The target is a thioredoxin-like protein from Alphaproteobacteria.

Target sequence: MNRIITLLALTMAFALPAAGSRAAELVMFERPGCVWCARFDAEIAPIYAKTEESRVAPLRRVDLNGPLPADLAGIDPGVFTPTFVVVKDGREIGRIRGYPGDAFFFGLLDRILSSTGSEPARL

Starting nanobody (VHH), numbered sequentially along the chain: EVQLVESGGGLVQPGRSLTLSCAASGFDIRFFSLGWYRQAPGKQRELVAAIQDDLIYYADSVKGRFTISRDNAKNSIYLQMNSLRPEDTALYYCAAVSFATQREYWGQGTQVTVSS

Co-folded model of the target and the binder:
């Protein structure tokens, strides 16, 4: 009967794992002794977990003196520290070169996050 | 000497348009985060628009009305302001932040007044 076949086809459609199982991440590429990384640590890091941006893209730090994590092998860390890259499903969505101060940082981050379809609540 | 010089402010009627310009000297704007801020009397300074590389941000209060742009050849940034409202009245500042050093540079500001 066609109804039974249709129901089986519908259940098979739920086997695709691509449906948003992974959150985006805000990857911060940093080095020890980076003065401008320290400015981010003073201004943003203490409050980031309270922001709506962190809910959609939690902060992940990557020390460039260590090995690049395997899941980031396709991501170019760039030449500036800090460099911030929004990564979703192993793909770069956008980046912020340097730390341009708190207002610019959040403004640019919000624009990047809106392109992922995971736009944060109003700031 | 590093300088940002705003121009184009003035008194306009509601619903009119105005273009702000910001001429940079002493540095190359391609290596900076660039933005326009405004401060109304008695209020905190707020970010209006920002640009870095091909990434552009607008505050919700100005989306669809304001357009930030840059001209790398003229080393200049612009803010096209359309459909101006009395609540857009403020002192408008151009700002630039270096990718490499995070040094901040600010203009002196240009006044925009929207009033009948």
């Amino acid at each position: 009967m066609n109804r039974i076949i249709t129901l089986l086809a519908l259940t098979m459609a739920f086997a695709l794992p691509a449906a948003g199982s992974r959150a985006a991440e805000l990857v911060m590429f940093e080095r020890p002794g980076c003065v401008w990384c320290a400015r981010f640590d003073a201004e943003i890091a203490p409050i980031y977990a309270k922001t709506e941006e962190s809910r959609v893209a939690p902060l992940r730090r990557v020390d460039l003196n260590g090995p690049l994590p395997a899941d980031l092998a396709g991501i170019d860390p760039g030449v500036f520290t800090p460099t911030f890259v929004v990564v979703k499903d192993g793909r770069e969505i956008g980046r912020i070169r340097g730390y341009p101060g708190d207002a610019f940082f959040f403004g640019l981050l919000d624009r990047i996050l809106s392109s992922t379809g995971s736009e944060p609540a109003r700031l | 000497e590093v300088q940002l010089v705003e121009s184009g402010g003035g008194l306009v009627q509601p619903g009119r348009s105005l273009t702000l310009s910001c001429a940079a000297s002493g540095f190359d704007i391609r290596f900076f985060s660039l933005g326009w801020y405004r401060q109304a009397p008695g209020k905190q300074r707020e970010l209006v628009a920002a640009i870095q590389d091909d990434l552009i941000y607008y505050a919700d209060s100005v989306k669809g009305r304001f357009t930030i742009s840059r001209d790398n050849a003229k080393n200049s940034i612009y803010l096209q302001m359309n459909s101006l409202r009395p609540e857009d009245t403020a002192l408008y500042y151009c700002a630039a932040v270096s990718f490499a050093t995070q040094r901040e540079y600010w203009g002196q500001g240009t006044q925009v007044t929207v009033s009948s």

The structures and binding effects described here may be plausible, but all are predicted rather than measured.

## Design 1: L55M

L55M — predicted call: worse. In the parent, meaning the best design so far, Leu55 of the binder's CDR2 rests against the target's Leu108, Arg111 and Ile112. With the longer, more flexible methionine, the binder cannot be placed reliably, so no new contacts are available to explain the loss. The starting design remains the parent.

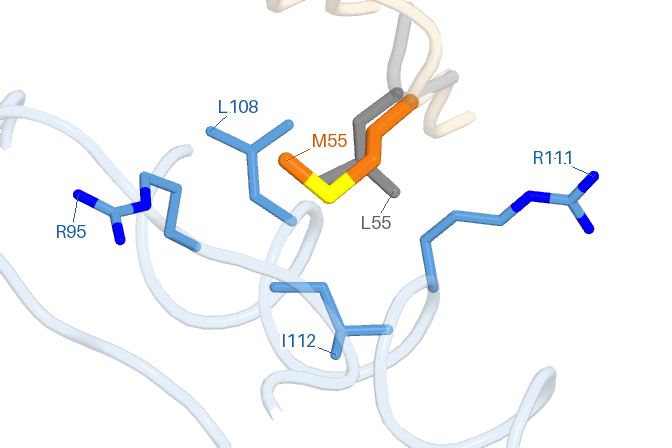
L55M near target Leu108, Arg111 and Ile112, with the old side chain in gray, the new one in orange and target residues in blue. These views use one predicted model apiece and draw its polar contacts as dashes; the text follows the consensus of the predictions, so the two can differ.

## Design 2: D53Q and T101D

For D53Q with T101D, predicted binding moves neither up nor down. Binder Asp53 in CDR2 forms a salt bridge with target Arg97, and the backbone of Thr101 in CDR3 hydrogen-bonds to target Trp36. The variant docks differently: its Gln53 only grazes target Arg39, and its Asp101 has no consistent partner. Given that shift, the tie does not show that the old bonds are dispensable. Neither edit is kept.

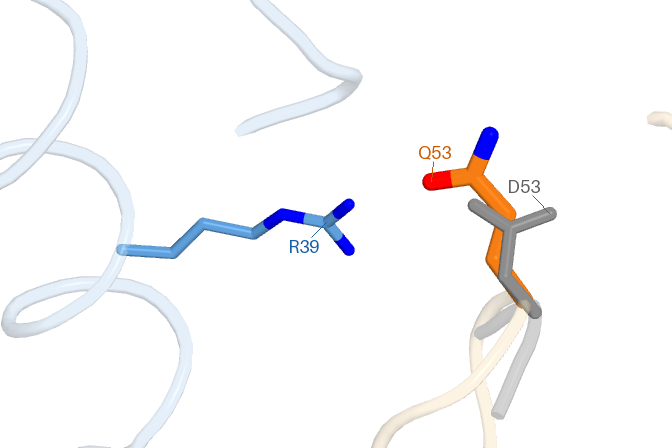
D53Q and target Arg39, with the old binder laid onto the new pose.

## Design 3: E104D

Introducing E104D lowers the binder's predicted affinity. Glu104 in CDR3 forms a salt bridge with target Arg39. Aspartate keeps the charge but is one methylene shorter, so reach may matter here, although the modelled complex is too uncertain to confirm it. Glu104 stays.

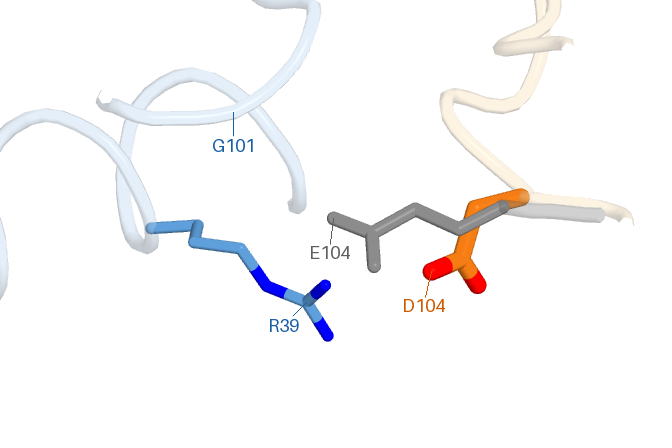
E104D with target Arg39 and Gly101.

## Design 4: L55V and Y57W

By the model's reckoning, the variant with L55V and Y57W is a far stronger binder than the parent. In CDR2, the smaller Val55 keeps leucine's contacts with target Leu108, Arg111 and Ile112. Binder Trp57 lies on target Gly107, as tyrosine does, and also reaches Arg111.

A glycine leaves room on a helix surface for a broad ring, and an indole can stack against arginine. That may account for the gain, but neither edit is tested alone. Both pass into the new parent.

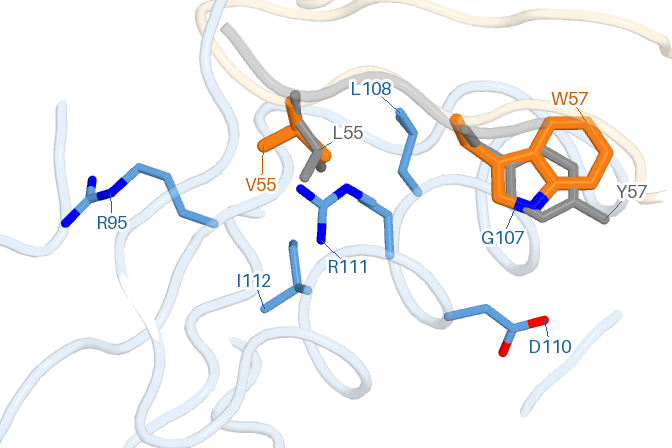
L55V and Y57W with target Gly107, Leu108, Arg111 and Ile112.

## Design 5: A100V and Q102V

The variant carrying A100V and Q102V is predicted to bind worse. In CDR3, Val100 touches target Phe80 just as alanine does, while Val102 keeps glutamine's contact with target Trp36 and adds Val35. The contacts do not explain the decline, but they show that extra nonpolar contact need not help. Both edits are dropped.

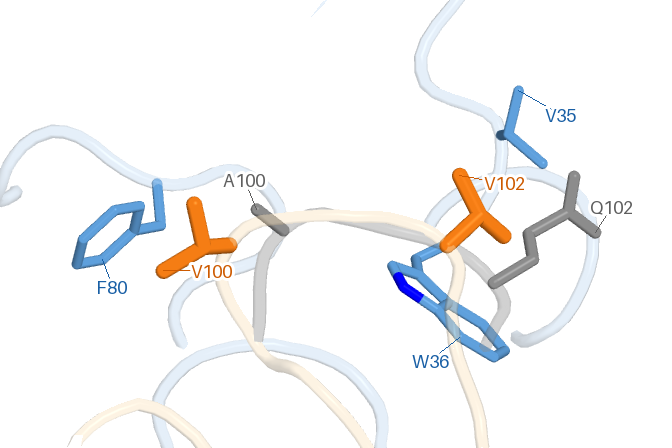
A100V and Q102V with target Val35, Trp36 and Phe80.

## Design 6: Q52Y and D54Q

Q52Y with D54Q — predicted call: far worse. Gln52 in CDR2 fits against target Ile96, Arg97 and Leu108 and hydrogen-bonds to the backbone of Arg97, whereas binder Asp54 has no lasting contact. The variant yields no trustworthy complex. A bulky ring at the closely engaged position 52 is the likelier cause, though the paired edits leave this open. Neither is kept.

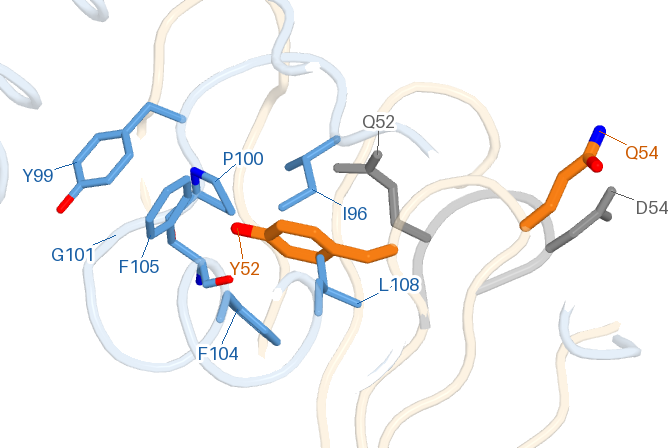
Q52Y and D54Q laid onto the earlier design's pose, with target Ile96, Pro100, Phe104 and Leu108.

## Design 7: Q102P

With Q102P, predicted binding stays about level. Binder Gln102 leans on target Trp36, and proline meets the neighbouring Val35 instead. Proline's rigidity may offset the loss of the longer side chain by steadying CDR3. A tie does not replace the parent, so Gln102 stays.

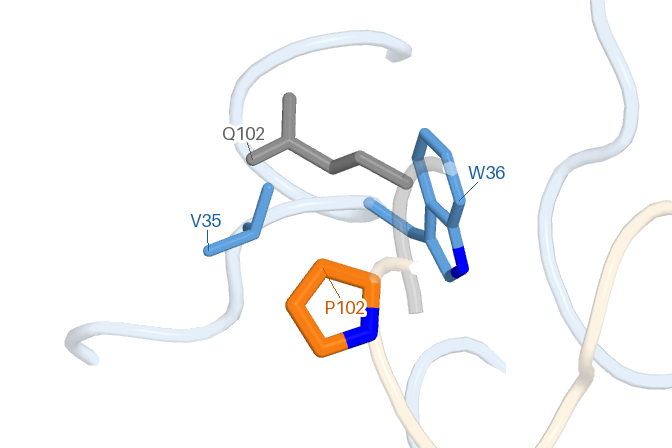
Q102P with target Val35 and Trp36.

## Design 8: Q102N

Putting Q102N into the binder lowers its computed affinity. The shorter amide still touches target Trp36, and it adds both packing against target Tyr99 and a hydrogen bond to that residue's backbone. These contacts do not account for the loss, a reminder that a new hydrogen bond is not necessarily a net gain. The edit is discarded.

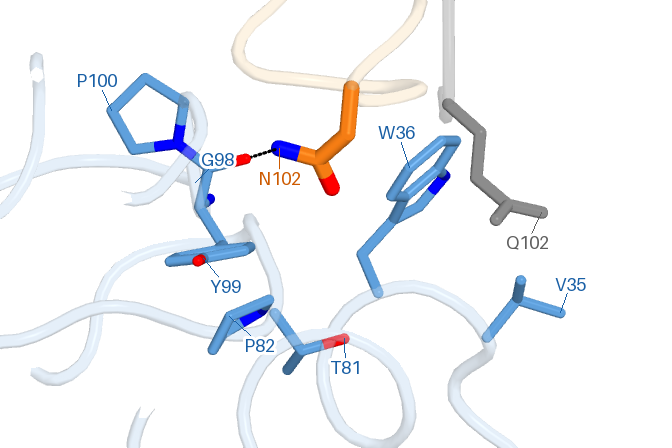
Q102N with nearby target residues, including Trp36 and Tyr99.

## Design 9: A100G

As modelled, the A100G variant is about as good a binder as the parent. The methyl group of binder Ala100 sits against target Phe80, while glycine only brushes Phe80 and Trp36. That methyl therefore seems to contribute little in this parent. Ala100 is retained.

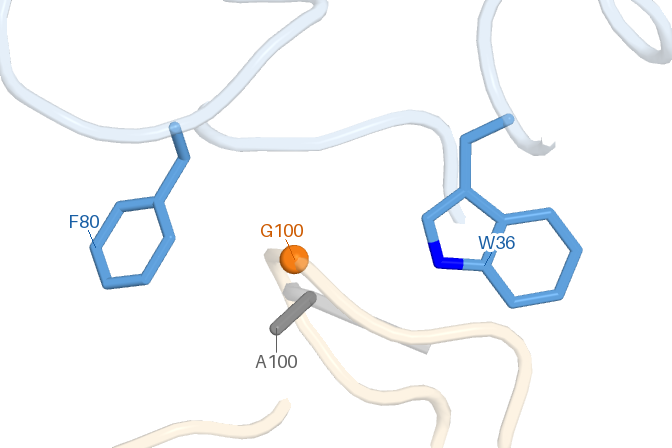
A100G with target Trp36 and Phe80.

## Design 10: F99M

The F99M variant is expected to bind the target better. Met99 in CDR3 has the same partners as phenylalanine, target Phe80 and Arg97, and binder Gln102 gains a hydrogen bond to the backbone of target Tyr99. A flexible, unbranched hydrophobic chain may fit this site more comfortably than a rigid ring and let the loop settle. This design becomes the parent.

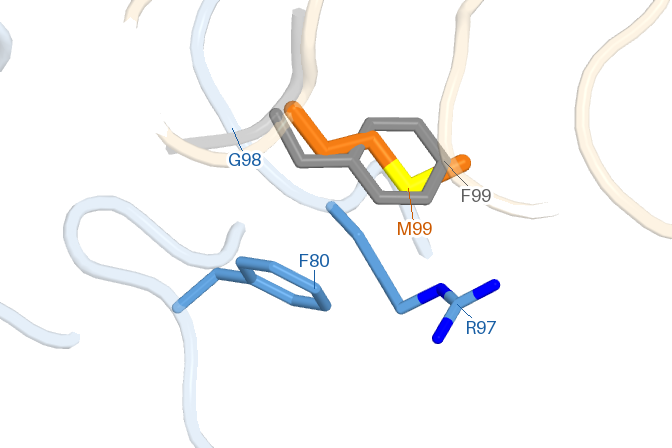
F99M with target Phe80, Arg97 and Gly98.

## Design 11: M99L

M99L — predicted call: far worse. Binder Met99 lies against target Phe80 and Arg97, but with leucine no dependable binding arrangement emerges. Since both methionine and phenylalanine are accommodated, hydrophobicity alone seems insufficient. Leucine's forked tip may fit poorly where a slender chain or flat ring can lie. Met99 stays.

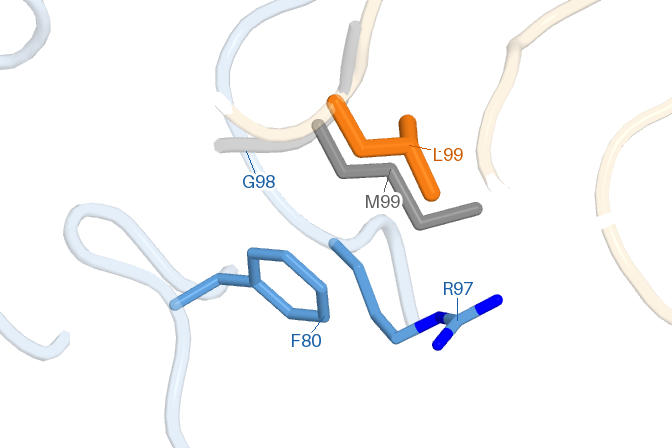
M99L with target Phe80, Arg97 and Gly98.

## Design 12: S33T

Introducing S33T greatly raises the binder's predicted affinity. Ser33 in CDR1 touches target Phe104, and threonine touches both Phe104 and Pro100. Its extra methyl plausibly fills a small nonpolar gap without giving up the hydroxyl.

CDR3 also adjusts. Binder Thr101 now meets target Trp36, and the hydrogen bond from binder Gln102 moves from the backbone of target Tyr99 to that of Trp36. The benefit may thus be partly indirect. Thr33 is carried forward in the new parent.

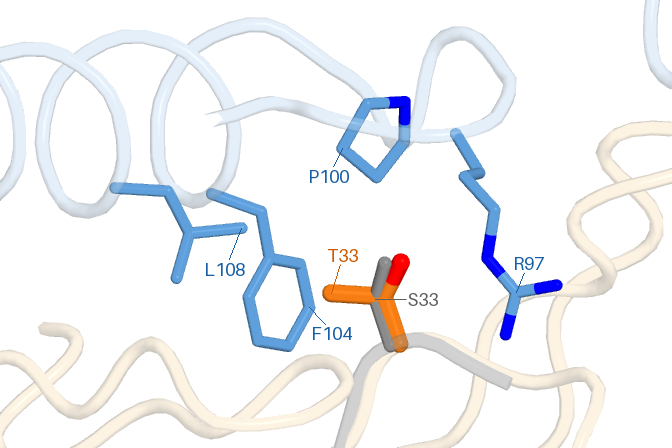
S33T with target Arg97, Pro100, Phe104 and Leu108.

## Design 13: Q102G

The model rates the Q102G variant a weaker binder than the parent. Binder Gln102 now lies against target Trp36, Arg39 and Tyr99, besides bonding to the Trp36 backbone. Glycine only skims Trp36 and Tyr99. The binder's own backbone hydrogen bond to Trp36 also passes from Ala100 to Thr101, which loses its packing there. Lost contact and a looser loop could both contribute, so far as the structure shows. Gln102 is kept.

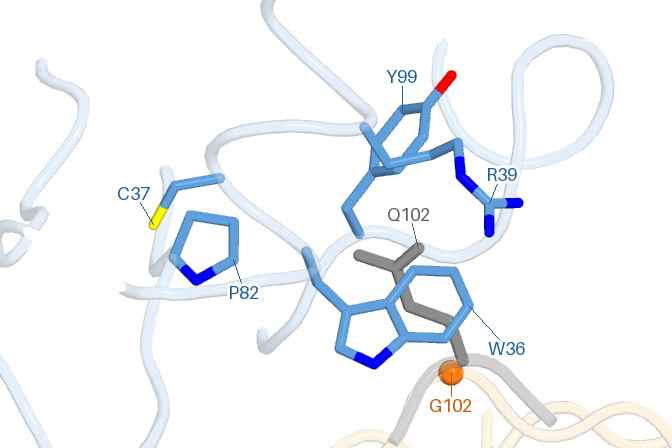
Q102G with target Trp36, Arg39 and Tyr99.

## Design 14: V55I and Q102G

The variant combining V55I and Q102G is predicted to bind worse. Binder Ile55 keeps valine's contacts with target Leu108, Arg111 and Ile112, and the backbone of binder Ile56 gains a hydrogen bond to Arg111. In CDR3, the changes seen with Gly102 alone recur, and Glu104 also loses its salt bridge to target Arg39. Because Q102G is unfavorable by itself, it probably drives this result. Neither edit is adopted.

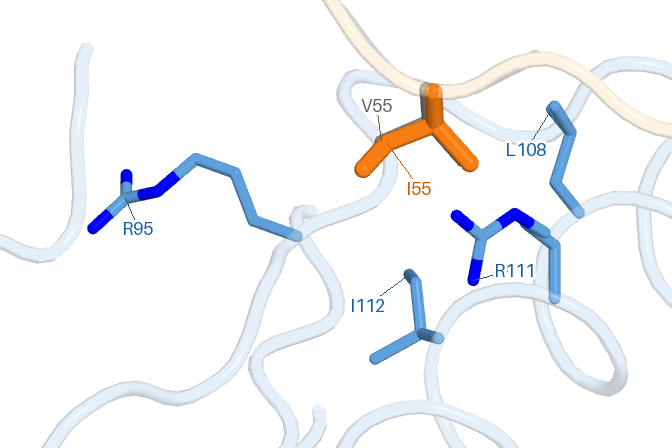
V55I with target Leu108, Arg111 and Ile112.

## Design 15: Q52E and E104V

Q52E with E104V — predicted call: far worse. The variant cannot be positioned with confidence, so any explanation rests on the parent. Glutamate at binder position 52 lacks the amide donor with which glutamine can bond to the backbone of target Arg97. Valine at binder position 104 cannot form the salt bridge to target Arg39. Either loss could matter, and both edits are dropped.

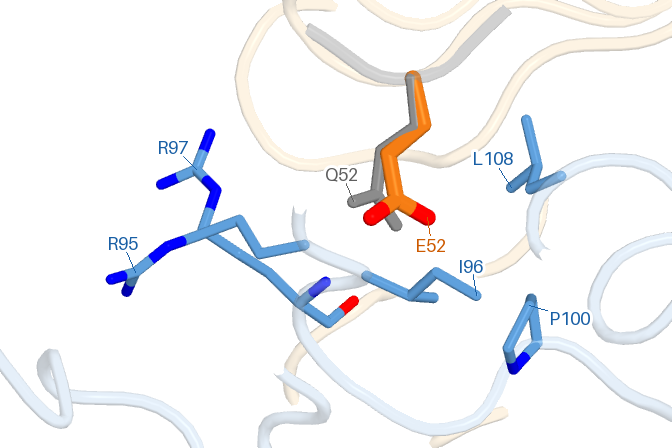
Q52E laid onto the earlier design's pose, with target Ile96, Arg97 and Leu108.

## Design 16: M99Q

For M99Q, the direction of predicted binding is sharply downward. Binder Gln99 still contacts target Phe80 and Arg97, but it puts a polar amide where methionine offers a nonpolar surface, probably at a cost in shedding water. Nearby, binder Thr101 loses its packing on target Trp36, and Gln102 its bond to that residue's backbone. A new backbone hydrogen bond from binder Ile56 to target Arg111 does not make up the difference. Met99 remains.

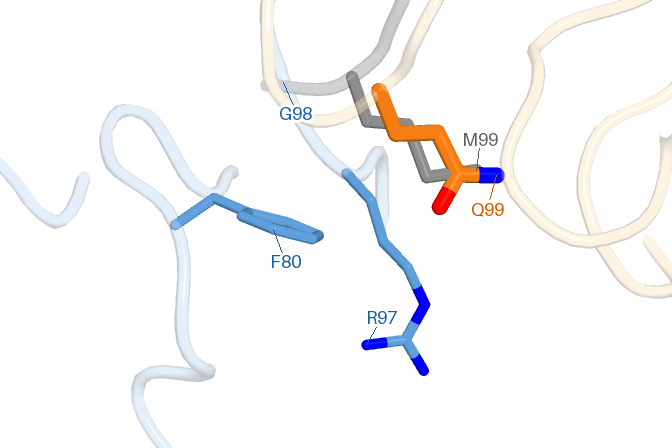
M99Q with target Phe80, Arg97 and Gly98.

## Design 17: Q52D

Placing Q52D in the binder greatly lowers its computed affinity. Asp52 gains a salt bridge to target Arg97 and still touches Leu108, but gives up glutamine's packing on Ile96 and Arg97 and its bond to the Arg97 backbone. Binder Gln102 also switches its hydrogen bond from target Trp36 back to Tyr99. A charge pair seems a poor substitute for a neutral amide long enough to reach the target's strand. Gln52 stays.

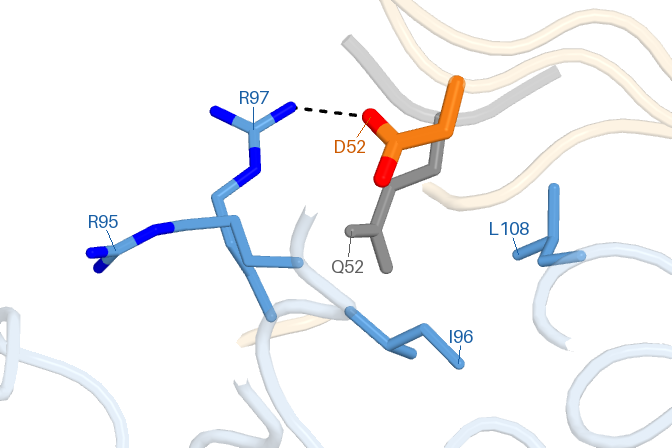
Q52D with target Ile96, Arg97 and Leu108.

## Design 18: V55I and Y58S

By the model's estimate, the variant with V55I and Y58S binds about as well as the parent. Like valine, binder Ile55 meets target Leu108, Arg111 and Ile112, while binder position 58 has no persistent contact as either tyrosine or serine. The backbone of binder Ile56 gains a hydrogen bond to target Arg111, but target Trp36 loses its packing with Thr101 and its backbone bond with Gln102 in CDR3. These changes may roughly cancel, and the parent stands.

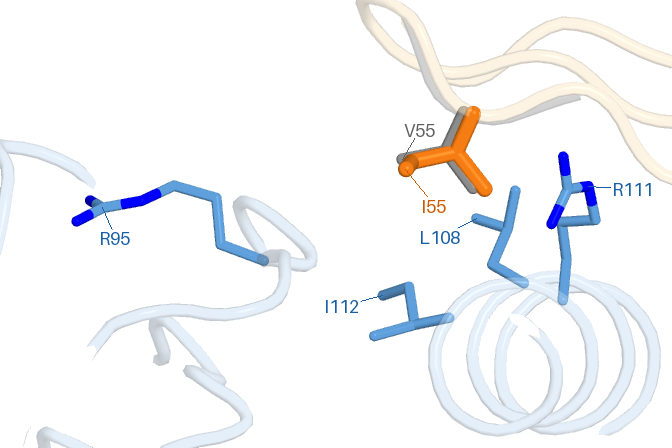
V55I with target Arg95, Leu108, Arg111 and Ile112.

## What the target wants from a binder

The best design overall is Design 12. It carries S33T, L55V, Y57W and F99M, has a confidently modelled interface, and is predicted to bind far better than the start.

Final sequence: EVQLVESGGGLVQPGRSLTLSCAASGFDIRFFTLGWYRQAPGKQRELVAAIQDDVIWYADSVKGRFTISRDNAKNSIYLQMNSLRPEDTALYYCAAVSMATQREYWGQGTQVTVSS

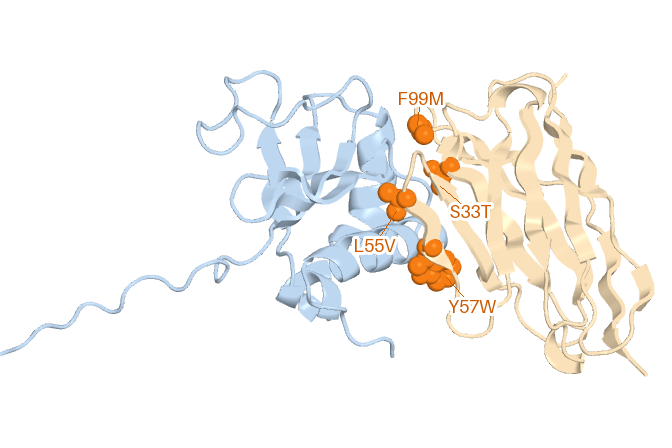
The whole final complex, with the target in pale blue, the binder in pale orange and the side chains that differ from the start as orange spheres.

The predictions favor closely fitted nonpolar surfaces along the target helix that spans Ala103 to Ile112, and at nearby Pro100. Binder Thr33 and Val97 cover target Pro100 and Phe104, with binder Tyr37, Leu47 and Ala50 also surrounding Phe104. Further along the helix, a branched aliphatic residue at binder position 55 and tryptophan at 57 are favored as a pair.

At the target's strand, they favor neutral glutamine at binder position 52 for the backbone of Arg97, while binder Asp53 pairs with that arginine's charge. Methionine is the best residue tried at binder position 99, against target Phe80 and Arg97. Near target Trp36 and Arg39, the predictions support keeping binder Gln102 and the long acidic side chain of Glu104.

On the same evidence, the binder should avoid aspartate at 52 or 104, methionine at 55, leucine or glutamine at 99, and asparagine or glycine at 102. Tyrosine and glutamate at 52 are also suspect, though each appears only alongside another edit. Glycine at 100 and proline at 102 are tolerated in the parent where they are tested, without gain. Across these designs, predicted binding appears to depend more on side-chain shape and fit than on adding another hydrogen bond or salt bridge.